The target is a histidine kinase from Eubacteriales; the sequence shown may be only one domain of it. Histidine kinases are signalling proteins that bacteria use to sense and respond to their surroundings.

Target sequence: MSMPVITPGDGTREQAITDLIESIALQETALSHILNAEGEKMQAVIAMEDVTPEQLLELNQSVEQLVGSITRLEMMLQSKLELFSAELS

The binding site is built from helices. Its nonpolar surface includes I21, A25, L31, L35, M42, I46, P53, L56, L57, V63 and V67. Around these lie acidic residues, among them E22, E28, E38, E54, E64 and E74, and polar ones such as T29, S32, N36, Q43, N60, T71 and Q78. A binder therefore meets greasy patches bordered by negative charge and hydrogen-bonding groups.

The binder is a 93-residue minibinder that touches the target with two helices.

Starting binder sequence: DSIRKKRKELLEAKTTFKKAAKVNKSKIKKYLKAKKDLDDDDDDDDDDKKDKKKVKKAKKELIKSNKKFLKHFKRYADKHEDYDEELKKIADD

Structure prediction before any mutation:
């Protein structure tokens, strides 16, 4: 037994970490709904018989901008998780 | 380490999507150029046939790239949901 074991007496810290992870998961679920809605928009636009290349370019740019915004949010969330992971150590 | 695996899969799917998005943009631009070349032709029937063939080929490649663009976006969205499920499992435990 060379490592300390987290005991029930430290429940406030562990509960705070669990609450943070749950909050992050709720935010990720909201982002998943946004991604699914964008996928339905992409499918509808691509399926249009008289879609113009200008409309396809606009869609392409809009989707890339959305993915970029989600990526920035994911980087922020990852930084929070890494900070709490270091405190757990 | 299931969550680290799901995060890795998510990042790989995003990279694959970004590549498909760049190819799609390139095919859109190629189709626009081919259409402009056709519109610039006068009443020369031989040039019209060449440009119509180029437009048809570019449109076929564009349609193919549209399908890949959508496919890889949906895959990225699926991997995002997998990552979300792993986070929920950790929060429940």
């Amino acid at each position: 037994m060379s490592m300390p074991v987290i005991t029930p007496g430290d429940g406030t810290r562990e509960q705070a970490i669990t609450d943070l992870i749950e909050s992050i998961a709720l935010q990720e679920t909201a982002l998943s709904h946004i991604l699914n809605a964008e996928g339905e928009k992409m499918q509808a636009v691509i399926a249009m018989e008289d879609v113009t290349p200008e409309q396809l370019l606009e869609l392409n740019q809009s989707v890339e901008q959305l993915v970029g915004s989600i990526t920035r949010l994911e980087m922020m969330l990852q930084s929070k998780l890494e900070l709490f992971s270091a405190e757990l150590s | 380490d299931s969550i680290r695996k799901k995060r890795k899969e998510l990042l790989e799917a995003k990279t694959t999507f970004k590549k498909a998005a760049k190819v799609n943009k390139s095919k859109i631009k190629k189709y626009l150029k081919a259409k402009k070349d056709l519109d610039d032709d006068d009443d020369d029937d031989d040039d019209d046939k060449k440009d119509k063939k180029k437009v048809k080929k570019a449109k076929k490649e564009l349609i193919k790239s549209n399908k890949k663009f959508l496919k890889h976006f949906k895959r990225y969205a699926d991997k995002h949901e997998d990552y979300d499920e792993e986070l929920k499992k950790i929060a429940d435990d």

In the starting model, helix 1 of the binder runs along target residues from Q78 to P53. F17 sits against V63 and V67, I28 against P53, L56 and L57, and Y31 and L32 against P53. Helix 2 places F69, F73 and Y76 over the nonpolar middle of the site, while H80, D84, I90 and A91 lie towards E28 and I21. Every structure and every binding outcome described here is computed; none has been measured. Each substitution is made on the running best, which changes only when a substitution is predicted to improve it.

Trial 1: F73I

If F73I is made, the binder is predicted to bind the target far worse, so the starting design remains the running best. F73, on helix 2 of the binder, packs against target L35, E38, G39, M42, V63 and V67, a broad stretch of the site. With isoleucine, the model no longer settles on a reliable placement, so no new contacts can be read. A likely reason is that isoleucine is smaller than phenylalanine and lacks its aromatic ring, leaving this wide nonpolar surface poorly covered.

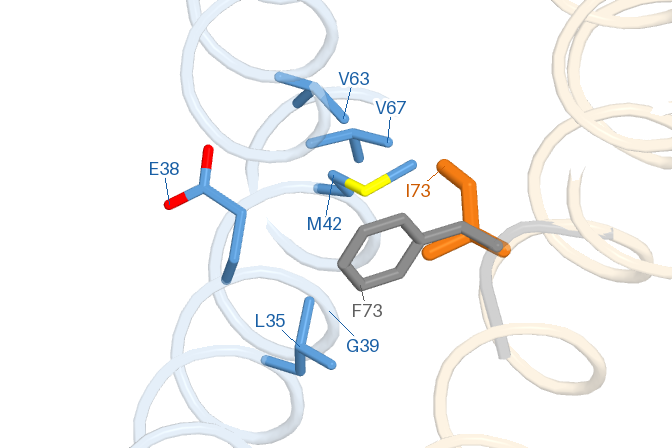
F73I, with the old side chain in gray, the new one in orange and target residues L35, E38, G39, M42, V63 and V67 in blue, the variant being laid onto the earlier design's pose. These views use one predicted model apiece and draw its polar contacts as dashes; only those that persist from model to model count as bonds in the text.

Trial 2: Y31K

Following Y31K, the target is predicted to be bound worse than by the running best, and the substitution is dropped. Y31 lies near the end of the contacting stretch of helix 1 and packs against target P53. K31 still rests on P53, but it brings a positive charge to a nonpolar contact in place of an aromatic ring, which probably suits proline less well. Further off, binder D84 exchanges its hydrogen bond to target S32 for one to T29 and is no longer close to E28; whether this shift matters is unclear.

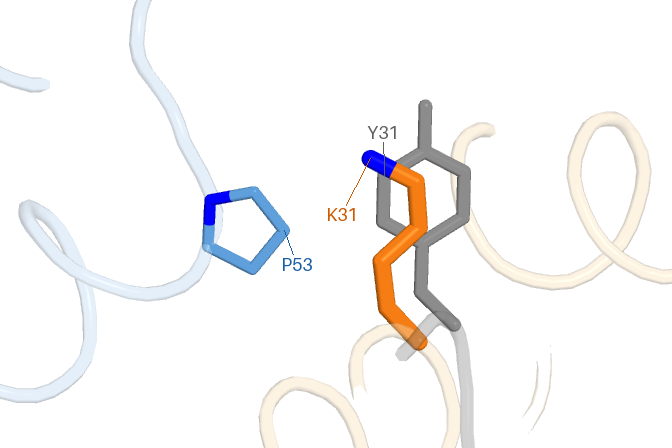
Y31K beside target residue P53.

Trial 3: K14R

Per the run, K14R appears to be neutral for predicted binding, and the running best stays as it is. K14, on helix 1, packs against target V67 and hydrogen-bonds to T71. R14 keeps both interactions and also packs against T71. The two side chains are both long and positively charged, which may be why the exchange makes little difference.

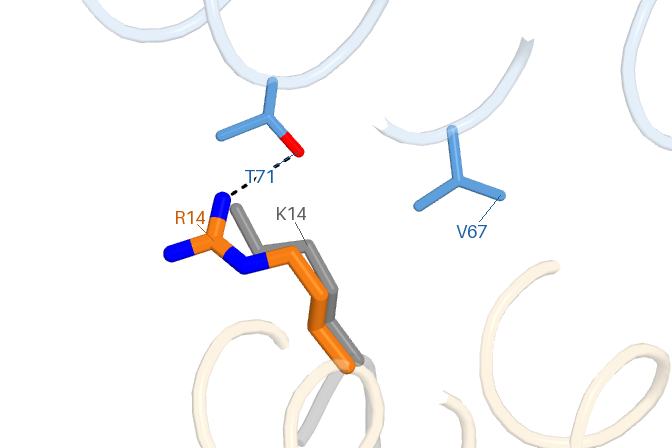
K14R beside target residues V67 and T71.

Trial 4: H80S

H80S was evaluated for its effect on binding to the target, and the predicted call is favorable: the variant binds better and becomes the running best. H80, on helix 2, hydrogen-bonds to target E28, S32 and E74 and packs against E28, L31 and L35. S80 keeps only the hydrogen bond to E28, so the gain does not come from richer contacts at this position. Elsewhere, binder A77 now packs against L35, N66 against L56 and F69 against L59, while F73 loses V67 and D84 loses its hydrogen bond to S32 and its close approach to E28. One possible reading is that the smaller serine lets neighbouring side chains settle better, though the contacts do not prove it.

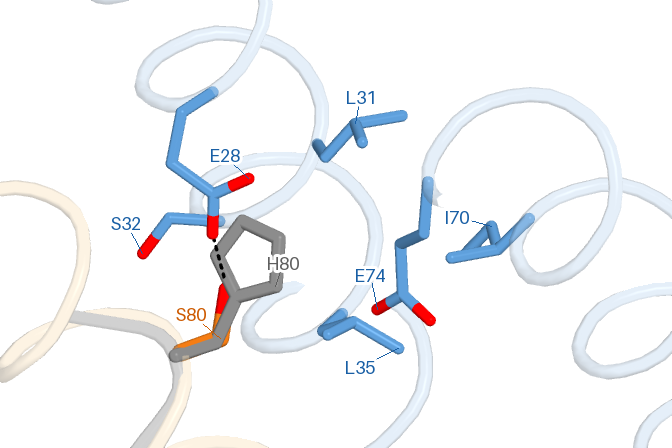
H80S beside target residues E28, L31, S32, L35, I70 and E74.

Trial 5: N24H

Adding N24H to the binder should make binding weaker, according to the prediction, so the H80S design remains the running best. N24 sits on helix 1 and hydrogen-bonds to target N60. H24 makes a hydrogen bond to the same residue, and no other contact changes. The contacts therefore do not explain the loss. Histidine is bulkier than asparagine, which may make it a poorer fit here, but that is only a guess from size.

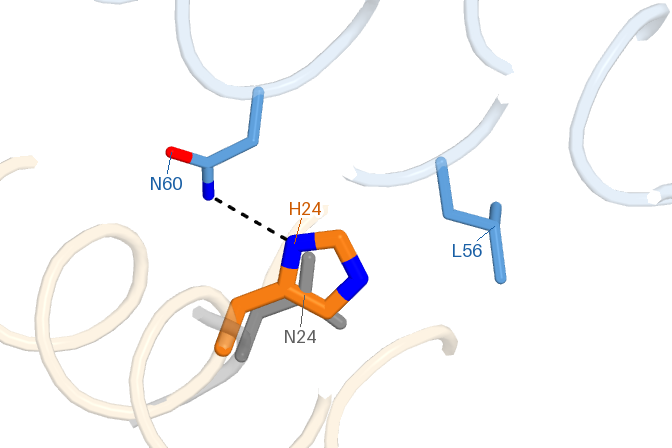
N24H beside target residues L56 and N60.

Trial 6: F69W

If F69W is made, the binder is predicted to bind the target about equally well, and the running best does not change. F69, on helix 2, packs against target M42, L59, N60 and V63. W69 keeps all of these and reaches I46 as well. Binder L70 also gains I46, but A21 loses its packing on E64 and N66 loses L56. Both side chains are large and aromatic, so the similar outcome is unsurprising; the extra reach of tryptophan may be offset by the contacts lost nearby.

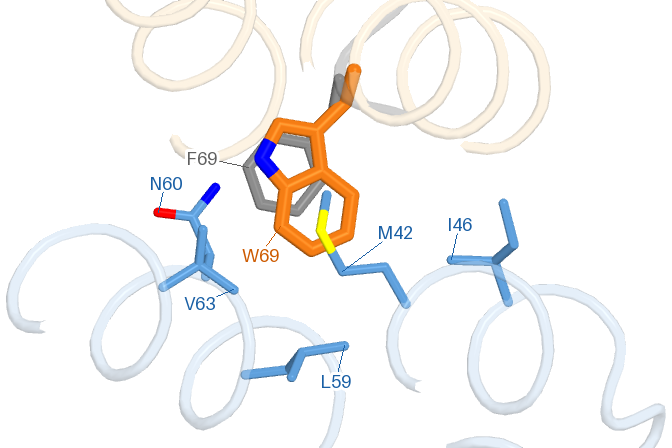
F69W beside target residues M42, I46, L59, N60 and V63.

Trial 7: N66H

Following N66H, the target is predicted to be bound far worse than by the running best, and asparagine is retained. N66 is on helix 2, where it packs against target I46 and L56. The histidine variant gives no dependable placement of the binder, so its contacts cannot be compared. Histidine is larger than asparagine, and a lack of room beside I46 and L56 is a plausible cause, but the model offers no direct view of it.

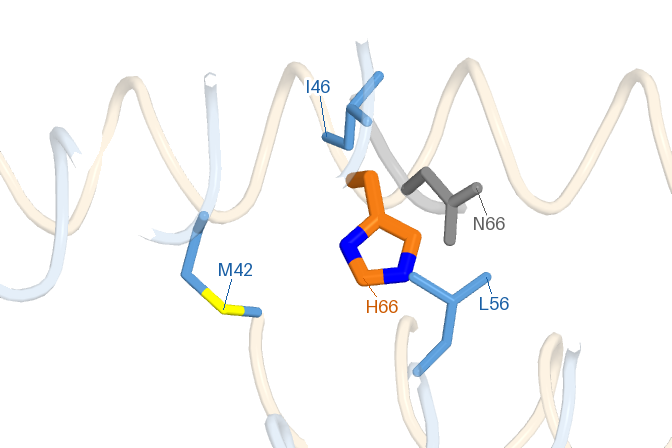
N66H beside target residues M42, I46 and L56.

Trial 8: L62I

Per the run, L62I appears to be neutral for predicted binding, and leucine stays in the running best. L62, on helix 2, packs against target L56. I62 makes only a faint contact with that residue. Leucine and isoleucine are equally nonpolar and similar in size, so the character of the position is preserved, and the weakened touch on L56 seems to cost little.

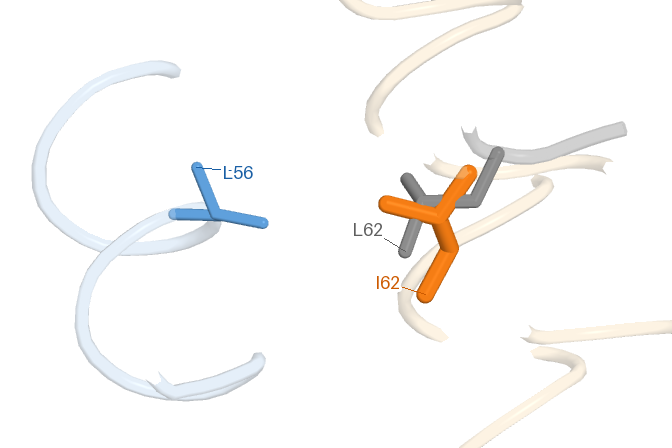
L62I beside target residue L56.

Trial 9: D84A

D84A was evaluated for its effect on binding to the target, and the predicted call is favorable: the variant binds better and replaces the H80S design as the running best, which now carries both substitutions. D84, on helix 2, packs against target E28 and T29 and hydrogen-bonds to T29, including its backbone. A84 gives up the hydrogen bonds but still packs against both residues. The likeliest reason for the gain is charge: alanine removes a negative side chain from beside the equally negative E28. Other contacts shift too. Binder L32 gains E54 and S80 gains packing on S32, while S80 loses its hydrogen bond to E28, F69 loses L59 and L87 loses I24.

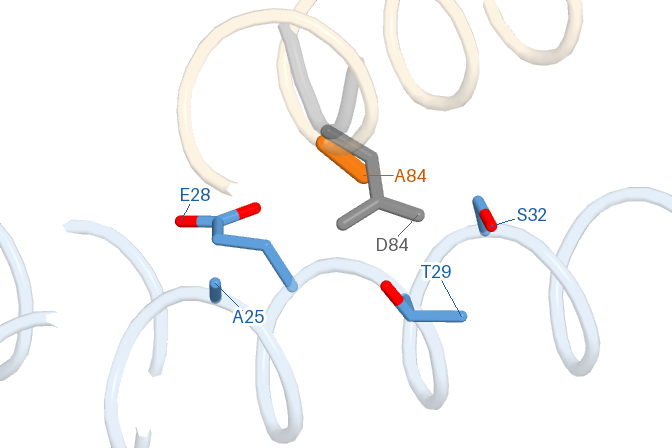
D84A beside target residues A25, E28, T29 and S32.

Trial 10: F17K

Adding F17K to the binder should make binding much weaker, by prediction, and the substitution is not carried forward. F17, in the middle of the contacting part of helix 1, packs against target V63 and V67. K17 keeps V67 but loses V63. Nearby, binder K25 moves onto L57 and gives up N60 and its salt bridge with E64. A charged side chain facing two valines in place of an aromatic one is the probable source of the damage.

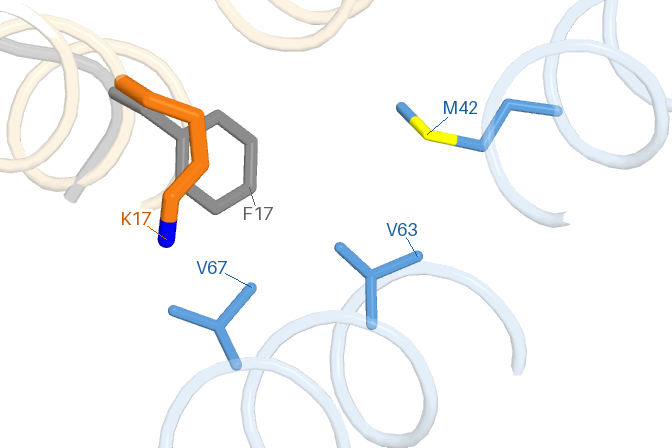
F17K beside target residues M42, V63 and V67.

Trial 11: I3L

If I3L is made, the binder is predicted to bind the target about equally well, and the running best stands. I3, near the start of helix 1, has no lasting contact with the target. L3 only grazes target L81, while binder I90 loses its packing on I21. Exchanging one nonpolar side chain for another of similar size at the edge of the interface probably changes too little to matter.

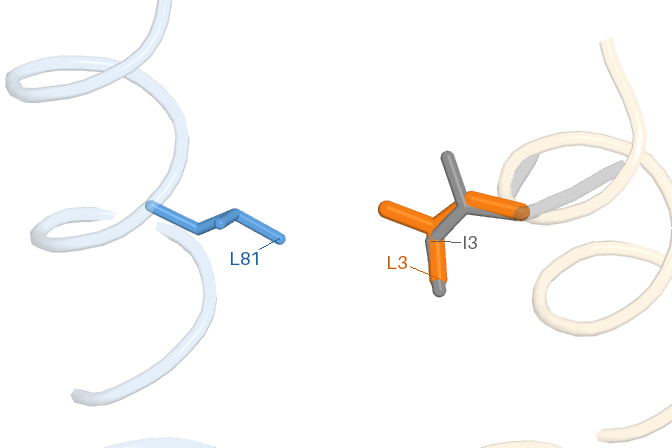
I3L beside target residue L81.

Trial 12: Y76K

Following Y76K, the target is predicted to be bound far worse than by the running best, so tyrosine remains. Y76, on helix 2, packs against target L35 and V67. K76 loses both and forms a salt bridge with E74 instead. Around it, binder K14 swaps V67 and its hydrogen bond to T71 for packing on T71, L32 loses E54, L10 gains E74 and R7 gains a salt bridge with E82. The added charge pairs apparently do not make up for the lost aromatic packing on nonpolar residues.

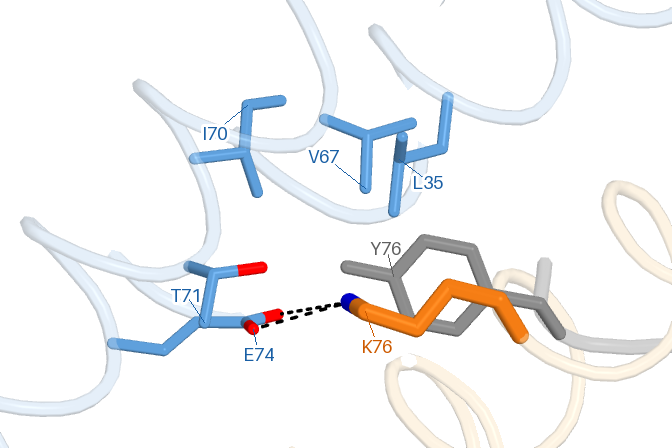
Y76K beside target residues L35, V67, I70, T71 and E74.

Trial 13: K14R

Per the run, K14R, now made on the design carrying H80S and D84A, appears to be neutral for predicted binding, and lysine is kept. In this background K14 packs against target V67, hydrogen-bonds to T71 and forms a salt bridge with E74. R14 retains V67 and the salt bridge but packs against T71 rather than hydrogen-bonding to it. Binder D92 also comes close to E22, which has the same charge. The positive charge facing E74 is preserved, which fits the unchanged outcome.

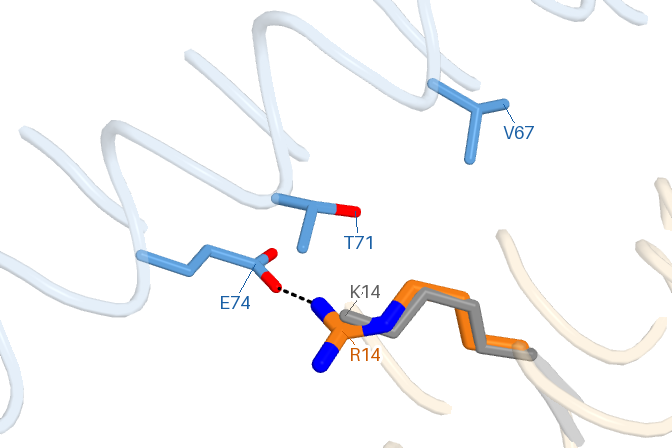
K14R in the later background, beside target residues V67, T71 and E74.

Trial 14: D92H

D92H was evaluated for its effect on binding to the target, and the predicted call is neutral; the running best keeps aspartate. D92 lies near the end of helix 2 and has no lasting contact with the target. H92 makes only a slight touch on E22. With so little contact before or after, the side chain here probably has little influence.

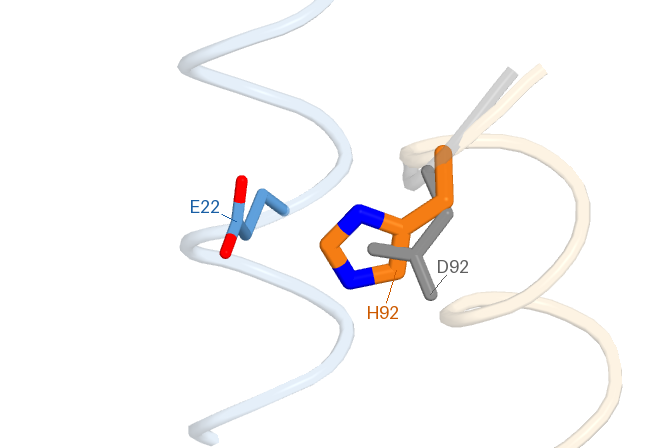
D92H beside target residue E22.

Trial 15: K25G

Adding K25G to the binder should make binding no different, according to the prediction, and lysine stays. K25, on helix 1, packs against target N60 and forms a salt bridge with E64. Glycine has no side chain to do either, and only a faint contact with N60 remains. The salt bridge therefore seems to add little to the predicted binding, perhaps because the rest of the interface carries most of it.

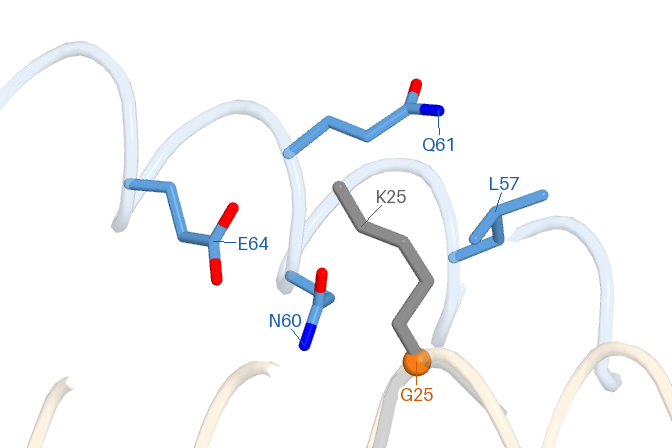
K25G beside target residues L57, N60, Q61 and E64.

Trial 16: K25R

If K25R is made, the binder is predicted to bind the target about equally well, and the running best is unchanged. R25 keeps the salt bridge with target E64, replaces packing on N60 with a hydrogen bond to it, and adds packing on L57. Arginine preserves the positive charge, and its additional contacts bring no predicted gain. This agrees with the glycine result at the same position: these interactions appear to have little weight.

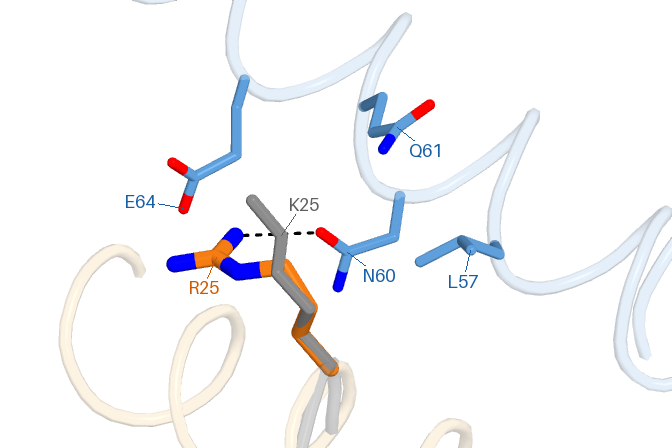
K25R beside target residues L57, N60, Q61 and E64.

Trial 17: I90F

Following I90F, the target is predicted to be bound about as well as by the running best, and isoleucine is kept. I90, near the end of helix 2, packs against target I21, and F90 does the same. Binder D92 also comes close to the like-charged E22. Both side chains are nonpolar, so the contact with I21 survives the change in shape, which may be why the outcome holds steady.

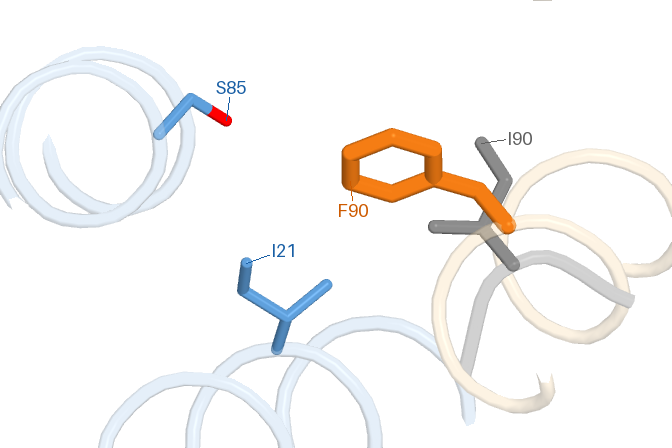
I90F beside target residues I21 and S85.

The final design

The overall best is the starting design with H80S and D84A, and it is predicted to bind far better than the start.

Final binder sequence: DSIRKKRKELLEAKTTFKKAAKVNKSKIKKYLKAKKDLDDDDDDDDDDKKDKKKVKKAKKELIKSNKKFLKHFKRYADKSEDYAEELKKIADD

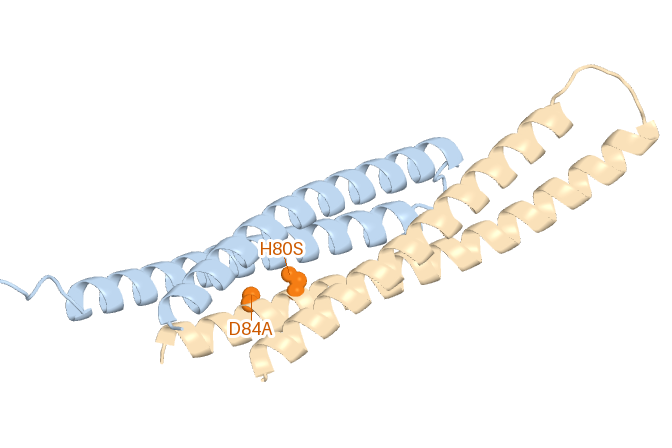
The whole final complex, with the target in pale blue, the binder in pale orange and the side chains that differ from the start, S80 and A84, as orange spheres.

What this target wants from a binder

The predictions favor a nonpolar, largely aromatic core. On the binder, F17 and Y76 meet V63, V67 and L35, and lysine at either position is predicted to be very costly. F73 covers a wide area from L35 to V63, and isoleucine is a poor substitute. Position 69 accepts phenylalanine or tryptophan against M42, N60 and V63. At position 31, tyrosine is preferred to lysine beside P53.

Nonpolar positions with lighter contacts are more forgiving: leucine or isoleucine serves at 62, and isoleucine or phenylalanine at 90. Asparagine is favored over histidine at 24 and 66, though the contacts do not show why.

Near E28, the predictions favor small side chains, serine at 80 and alanine at 84. The case against a negative charge at 84 is chemically sensible; the reason for the gain at 80 is less certain. Lysine and arginine are interchangeable at 14, where both approach T71 and E74. At 25, even glycine is tolerated, so a salt bridge with E64 should not be counted on for a gain.

The main things to avoid are charge in the nonpolar core, loss of aromatic bulk at 73, and acidic side chains beside the target's own glutamates. More contacts alone are a poor guide: both substitutions that were kept gave up hydrogen bonds at their own positions.